# Shaping a minibinder for a BtpA/SgcQ family protein

Target sequence: MPTLKFRDDRPTLIGVVHLPPLPGSIRYGGLDISTIVDFAVRNARVLDEAGFDAVILENYHDYPFRARVREPETIASMAIIAREVVRSVNIPVGINLLRNSGPEAAAIAAVLVHPSLGLTPTAKP

Starting binder sequence: MYTPIRRVPVRLIDRDGSVHAREGTLARDARGRYVLVVPNDDGPPLVIPVRDARRFREALDELAR

Computed backbone of the complex, before any changes:
């Protein structure tokens, strides 16, 4: 997984993949993990080819969010998804686990061998 | 002048390393080229050419969710 490089000429542009609900989340409807992986890979590749500097995977559709993601199924699912996206694109891949789940995102990044972008919680508007 | 097509979520990392959530607008410029227009707190909006716009357009429903 490439390391994100800070651009000097403009702000770094990161594309976002809002994942379908993940196993362990309140809204999970049973969509099998391979289908979620295919969704993530397809969209991440589109962002890579469009010229984005990096892509971030978010569990956006897991709302309502807990204060922190602790469910083993959600963490494991994100790791599987992220691994396949990393293998499929040529730009850095980050993970954002909503809400405030930086340590869990860092654990996933550690097992994928390279640093990721997904450690900073996003404030709600 | 830009002709807007669709809004899509993006993130920006500024020079100081700050990460900002933004809503980018996929648009066409006056020459018919596809660009992504992204609001920028530190100056004028970013206007970034979109490579391989066909695949990007095909994915708009999923990317805009």
């Amino acid at each position: 997984m490439p390391t994100l490089k800070f651009r000097d000429d403009r702000p770094t542009l990161i594309g976002v993949v809002h994942l379908p609900p993940l196993p362990g989340s309140i809204r999970y409807g049973g969509l099998d993990i391979s289908t979620i992986v295919d969704f993530a890979v397809r969209n991440a590749r589109v962002l890579d080819e469009a010229g984005f500097d990096a892509v971030i995977l978010e569990n956006y559709h897991d709302y309502p969010f807990r204060a922190r993601v602790r469910e083993p199924e959600t963490i494991a699912s994100m790791a599987i998804i992220a691994r396949e996206v990393v293998r499929s694109v040529n730009i850095p891949v980050g993970i954002n686990l909503l809400r405030n789940s930086g340590p869990e995102a860092a654990a996933i990044a550690a097992v994928l061998v390279h640093p990721s972008l997904g450690l900073t919680p996003t404030a709600k508007p | 002048m830009y002709t807007p097509i669709r809004r899509v979520p993006v993130r920006l990392i500024d020079r100081d390393g700050s990460v900002h959530a933004r809503e980018g607008t996929l648009a066409r410029d006056a020459r018919g080229r596809y660009v992504l227009v992204v609001p920028n707190d530190d100056g004028p909006p970013l206007v970034i050419p979109v490579r391989d716009a066909r695949r990007f357009r095909e994915a708009l429903d999923e990317l805009a969710r």

The target is a BtpA/SgcQ family protein from an unclassified Vulcanisaeta, possibly just one domain of it, and the binder has 65 residues. Nothing here is measured in a laboratory: structures and effects on binding alike are computed predictions.

The site has two main parts. Binder strand 1 pairs with the target strand around Thr12 and Ile14 through backbone hydrogen bonds, while the binder's helix lies against a helical surface bearing target Arg42, Asn43, Val46 and Glu49. Each round makes one mutation in the parent, the best design so far.

## 1. A59I

Ala59, in the binder's helix, rests against target Val46. What happens when its methyl group grows into a branched isoleucine?

Result: The mutation is a predicted loss, and alanine stays. Ile59 touches target Arg42 and Asn43 as well as Val46, but binder Arg65 loses its backbone hydrogen bond to target His18. The extra bulk may keep the helix from settling.

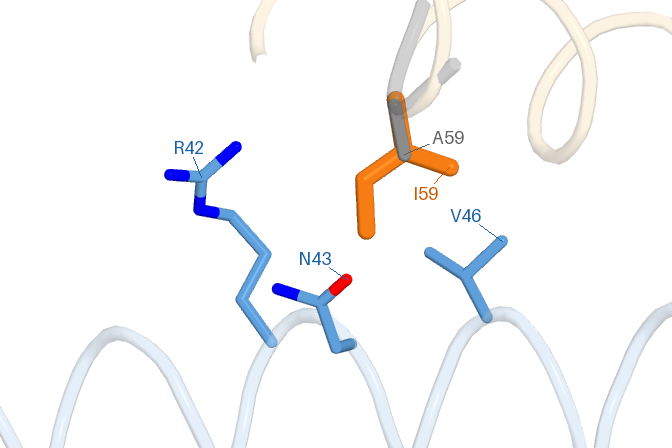
A59I beside target Arg42, Asn43 and Val46, with the old side chain in gray, the new one in orange and target residues in blue. Here and below, any dashes link polar atoms that lie close in one sampled model; only those that persist from model to model count as bonds in the text.

## 2. R55M

On the same helix, binder Arg55 forms a salt bridge with target Glu49 and sits near the like charge of target Arg45. How does an uncharged methionine compare?

Result: A predicted loss leaves the parent in place. Met55 only grazes target Val46 and Glu49, and binder Glu62 loses its hydrogen bond to target Asn43. The salt bridge seems to be worth more than relief from the repulsion.

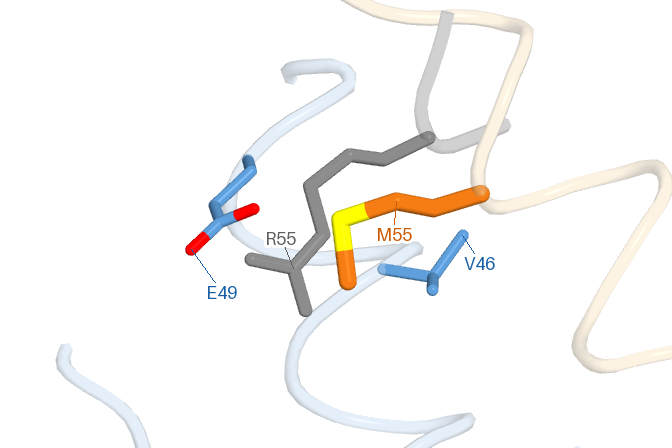
R55M with target Val46 and Glu49.

## 3. R65F

Arg65 ends the binder chain, its backbone hydrogen-bonded to target His18. What does an aromatic side chain do here?

Result: Phenylalanine brings a predicted loss and is set aside. It makes scant contact with target Val16 and His18, the hydrogen bond disappears, and binder Glu62 loses its contacts with target Phe39 and Asn43. Even a backbone bond may depend on how the side chain positions its residue.

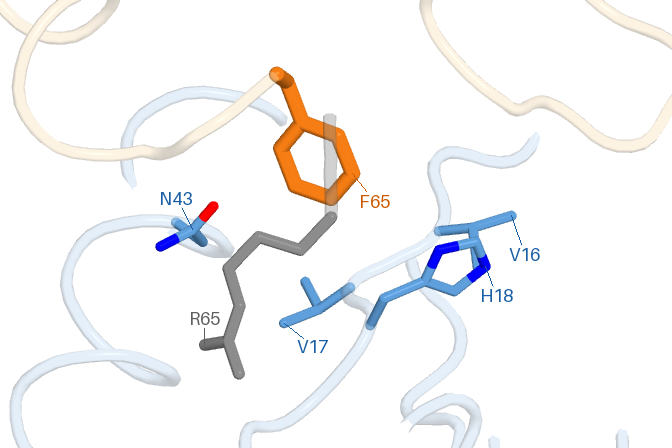
R65F near target Val16, Val17, His18 and Asn43, with the old binder laid onto the new pose.

## 4. I13Y

Binder Ile13, in strand 1, lies against target Phe6 and Ile14 and shares a backbone hydrogen bond with target Thr12. How does tyrosine fare in its place?

Result: This is a predicted loss, so isoleucine remains. Tyr13 keeps the backbone bond and touches target Leu4, Phe6 and Thr12, but gives up Ile14. A branched aliphatic group probably fits this nonpolar patch better than a long, flat ring.

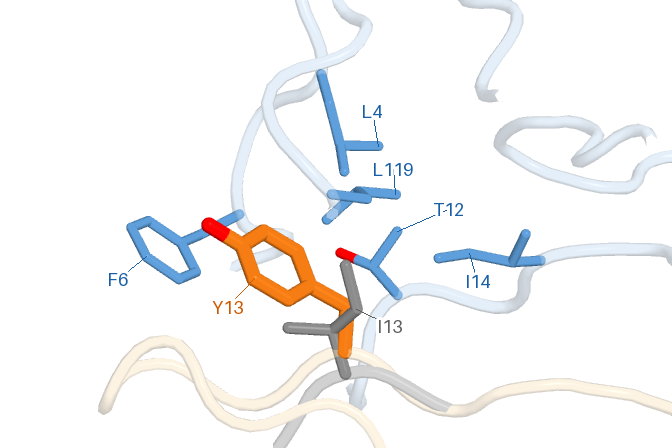
I13Y among target Leu4, Phe6, Thr12, Ile14 and Leu119.

## 5. L63Y

Near the end of the helix, binder Leu63 meets target Asn43 and Leu47. What follows from exchanging it for the larger tyrosine?

Result: The exchange gives a predicted loss and is dropped. Tyr63 reaches a different patch, target Pro20, Pro21, Phe39 and His61, with a backbone hydrogen bond to His61. Binder Glu62 and Arg65 lose their hydrogen bonds to the target, suggesting that the ring is accommodated at its neighbors' expense.

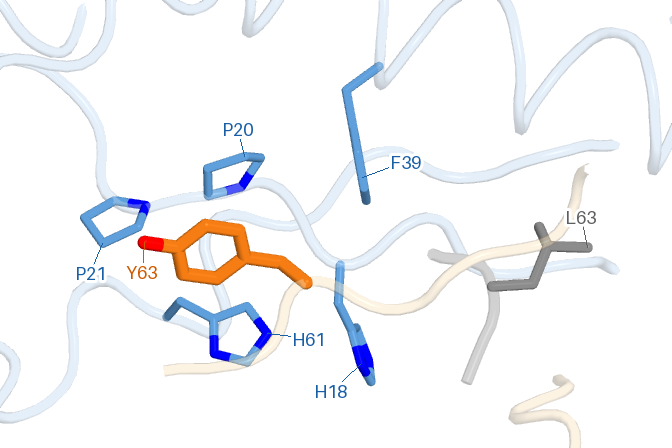
L63Y with target His18, Pro20, Pro21, Phe39 and His61, the old binder superimposed on the new pose.

## 6. R11K

Binder Arg11, in strand 1, pairs its backbone with target Ile14, leans on target Ile14 and Val16, and forms a salt bridge with target Glu58. Lysine carries the same charge, so does the difference in shape matter?

Result: There is a predicted gain, and R11K enters the parent. Lys11 retains the backbone bond, the salt bridge and the Val16 contact, while its side chain trades target Ile14 for Ile56. Its slimmer tip may fit more easily among these nonpolar residues while still reaching the carboxylate.

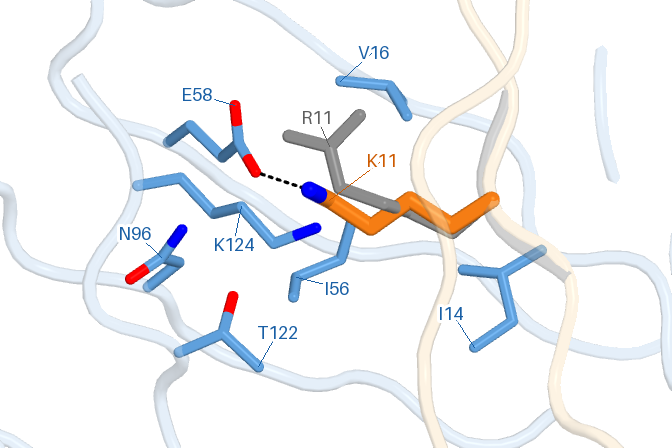
R11K amid target residues including Ile14, Val16, Ile56 and Glu58.

## 7. L46V

In binder strand 4, Leu46 sits against target Pro11. What is the effect of shortening it to valine?

Result: The round ends in a predicted loss, and leucine is kept. Val46 touches target Arg10 and Pro11. Elsewhere some contacts form while others break, including that of binder Ile48 with target Arg10, and this mixed picture offers no clear cause.

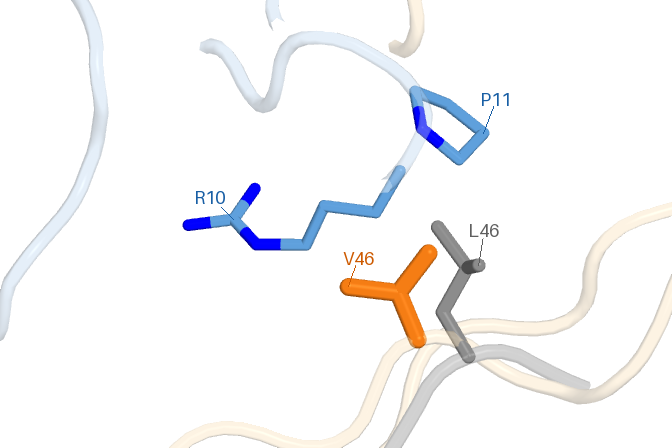
L46V next to target Arg10 and Pro11.

## 8. I48V

Farther along strand 4, binder Ile48 contacts target Arg10 and Leu13. What difference does removing one carbon make?

Result: Predicted binding is essentially unchanged, and the parent keeps isoleucine. Val48 reaches the same target residues, so the extra carbon appears dispensable in this parent.

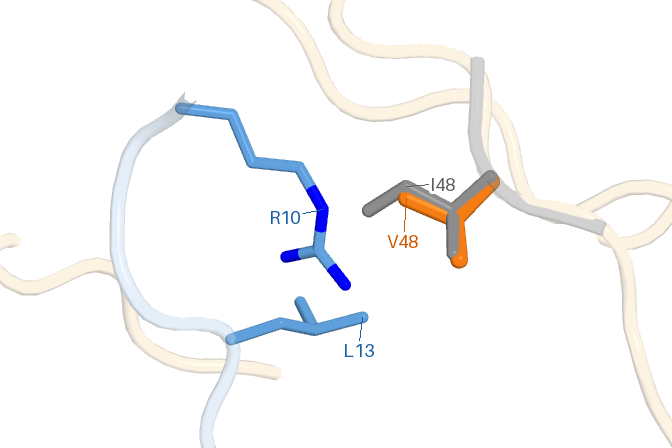
I48V alongside target Arg10 and Leu13.

## 9. V19A

Binder Val19, in strand 2, just brushes target Lys124. How does the design respond to alanine here?

Result: The predicted loss is large, and valine stays. Ala19 has no consistent target contact, and binder Arg51 loses a hydrogen bond to the backbone of target Asp48. These changes hardly explain the size of the effect. Valine favors strands more than alanine does, so it may support the binder's own fold.

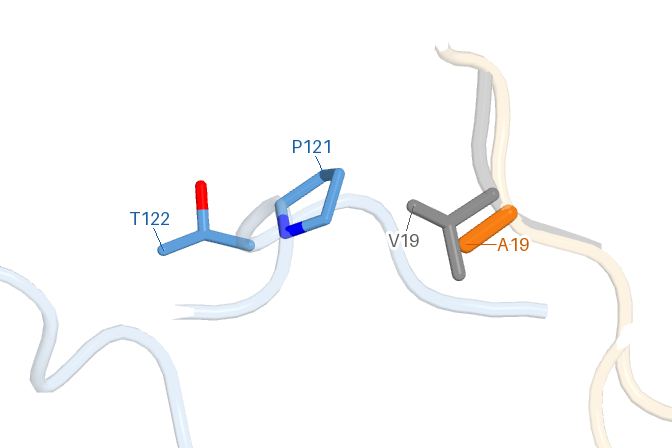
V19A shown with target Pro121 and Thr122.

## 10. L12K

Binder Leu12, in strand 1, lies against the nonpolar target residues Pro11 and Leu13. What happens with a charged lysine there?

Result: Lysine yields a predicted gain, so the parent now carries R11K and L12K. Lys12 touches the same residues, presumably through its hydrocarbon stem, and the binder shifts on the target. Binder Pro9 gains a backbone hydrogen bond with target Val16, and binder Val8 meets target Leu47 and Phe52, while binder Val10 and Ile48 leave target Leu13. The benefit may come from the longer strand pairing and new packing.

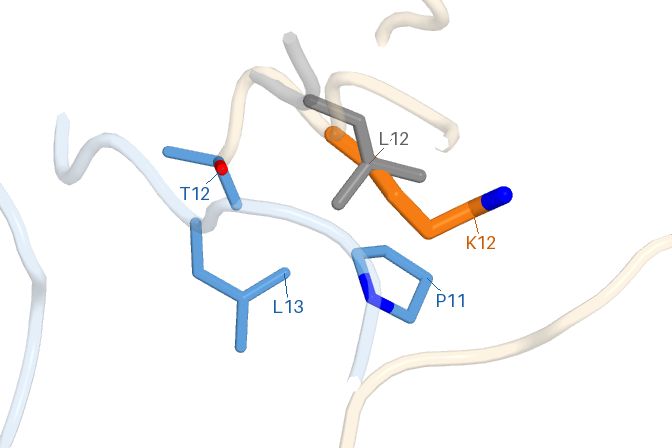
L12K beside target Pro11, Thr12 and Leu13.

## 11. L46V

In the shifted pose, binder Leu46 of strand 4 still contacts target Pro11. How does valine do in this setting?

Result: As in round 7, it is a predicted loss and is not adopted. Val46 still touches Pro11, so the contacts leave the result unexplained. Seeing it in both parents suggests that leucine's reach or shape matters.

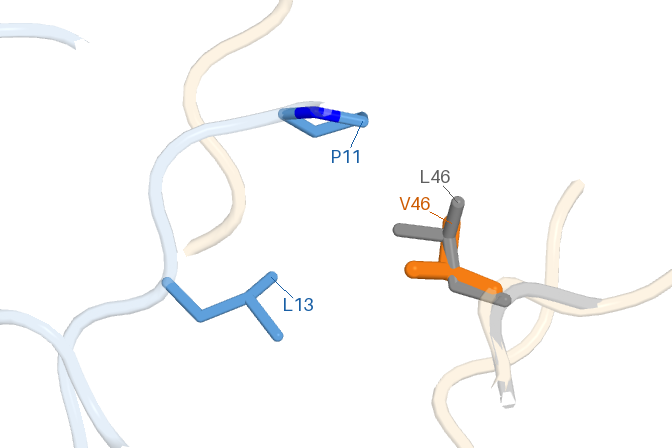
L46V with target Pro11 and Leu13.

## 12. P9A

Binder Pro9, in strand 1, touches target Val16 and His18 and pairs its backbone with Val16. What comes of replacing its ring with alanine's methyl group?

Result: The prediction is about level, and proline remains. Ala9 loses target His18 but preserves both the packing and the hydrogen bond with Val16, which are probably this position's main contribution.

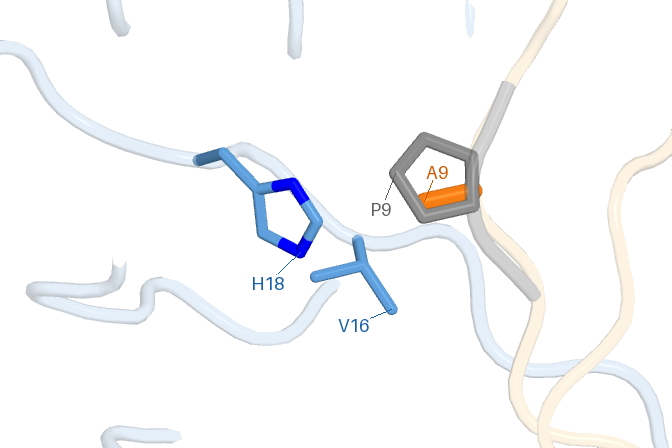
P9A near target Val16 and His18.

## 13. A59E

Binder Ala59 still faces target Val46 from the helix, with the positive target Arg42 nearby. How does a negative glutamate fare?

Result: A large predicted loss follows, and the parent stands. Glu59 leaves Val46 and lies against Arg42 without forming a salt bridge. The parent's salt bridge from binder Glu62 to target Arg45 breaks, as does the backbone hydrogen bond from binder Leu63 to target Arg42. Together with A59I, this suggests room for only a small side chain.

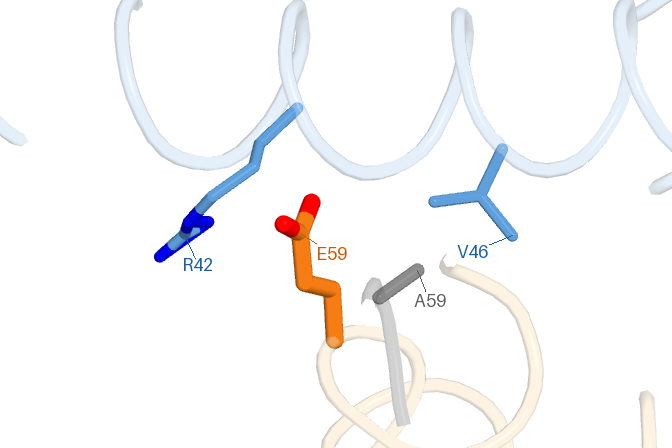
A59E with target Arg42 and Val46, the old binder overlaid on the new pose.

## 14. I48Q

Binder Ile48, in strand 4, now rests on target Arg10 alone. What does a polar glutamine do in that spot?

Result: Glutamine produces a large predicted loss and is discarded, even though it hydrogen-bonds to Arg10. Since valine was tolerated earlier, the position seems to prefer a branched, nonpolar residue. A new hydrogen bond need not repay the cost of lost packing and of stripping water from an amide.

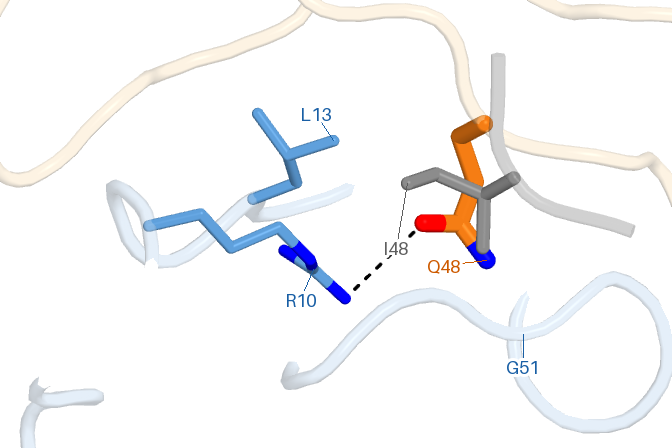
I48Q among target Arg10, Leu13 and Gly51.

## 15. V50L

Val50, in a binder loop, contacts target Ala50. What changes when it is lengthened to leucine?

Result: The design takes a large predicted loss, so valine is retained. Leu50 still meets target Ala50, but binder Leu60 leaves target Val46 and binder Leu63 loses its backbone bond to target Arg42. The longer side chain may wedge the helix out of position.

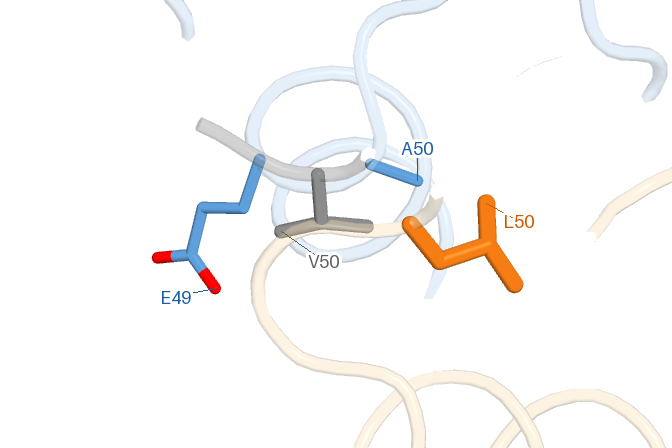
V50L next to target Glu49 and Ala50.

## 16. L63A

In this parent's helix, Leu63 nestles against target Arg42, Asn43 and Val46, with a backbone hydrogen bond to Arg42. What happens when it is trimmed to alanine?

Result: Trimming causes a large predicted loss, and leucine stays. Ala63 only skims Asn43 and Val46, and the hydrogen bond goes. Binder Val8 and Leu60 also lose contact with target Leu47 and Val46, respectively. With tyrosine disfavored earlier, leucine looks well sized to anchor this end of the helix.

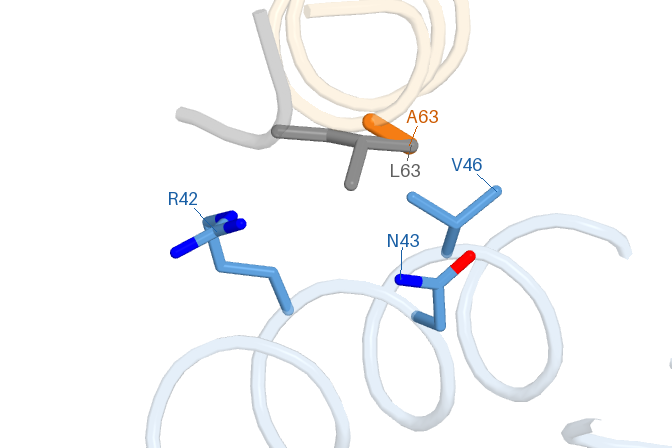
L63A beside target Arg42, Asn43 and Val46.

## What this target wants from a binder

The best design overall carries R11K and L12K, which together give a large predicted gain over the start and a confidently modelled interface.

Final binder sequence: MYTPIRRVPVKKIDRDGSVHAREGTLARDARGRYVLVVPNDDGPPLVIPVRDARRFREALDELAR

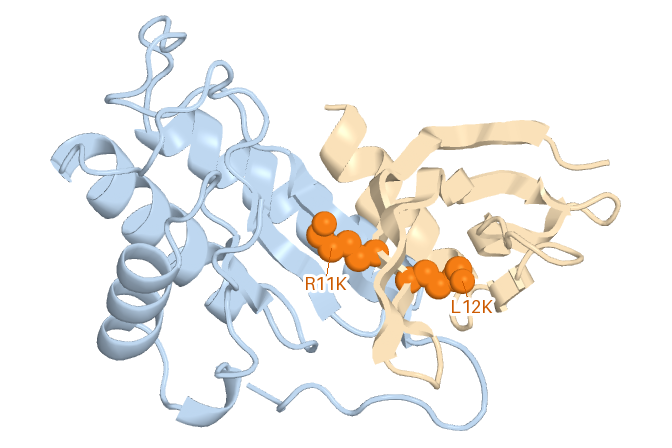
The whole final complex, with the target in pale blue, the binder in pale orange and the side chains from R11K and L12K as orange spheres.

The predictions favor a binder strand whose backbone at positions 9, 11 and 13 pairs with target Val16, Ile14 and Thr12. Lysine is preferred at 11, where it reaches target Glu58, and at 12, over target Pro11 and Leu13. Position 13 does better with isoleucine than tyrosine, while 9 accepts proline or alanine.

Around that strand they favor fitted nonpolar side chains: binder Val8 and Val10 against target Phe52, Leu46 against target Pro11, isoleucine or valine at 48 against target Arg10, and Val50 against target Ala50. On the binder's helix, they favor Arg55 for its salt bridge to target Glu49, a small Ala59 opposite target Val46, and Leu63 as a medium-sized anchor.

The predictions argue against enlarging binder positions 50 and 59, making 48 polar, removing the charge at 55, or placing aromatics at 13, 63 or 65. They also discourage shortening binder Leu46, Leu63 or Val19, even though Val19 scarcely reaches the target.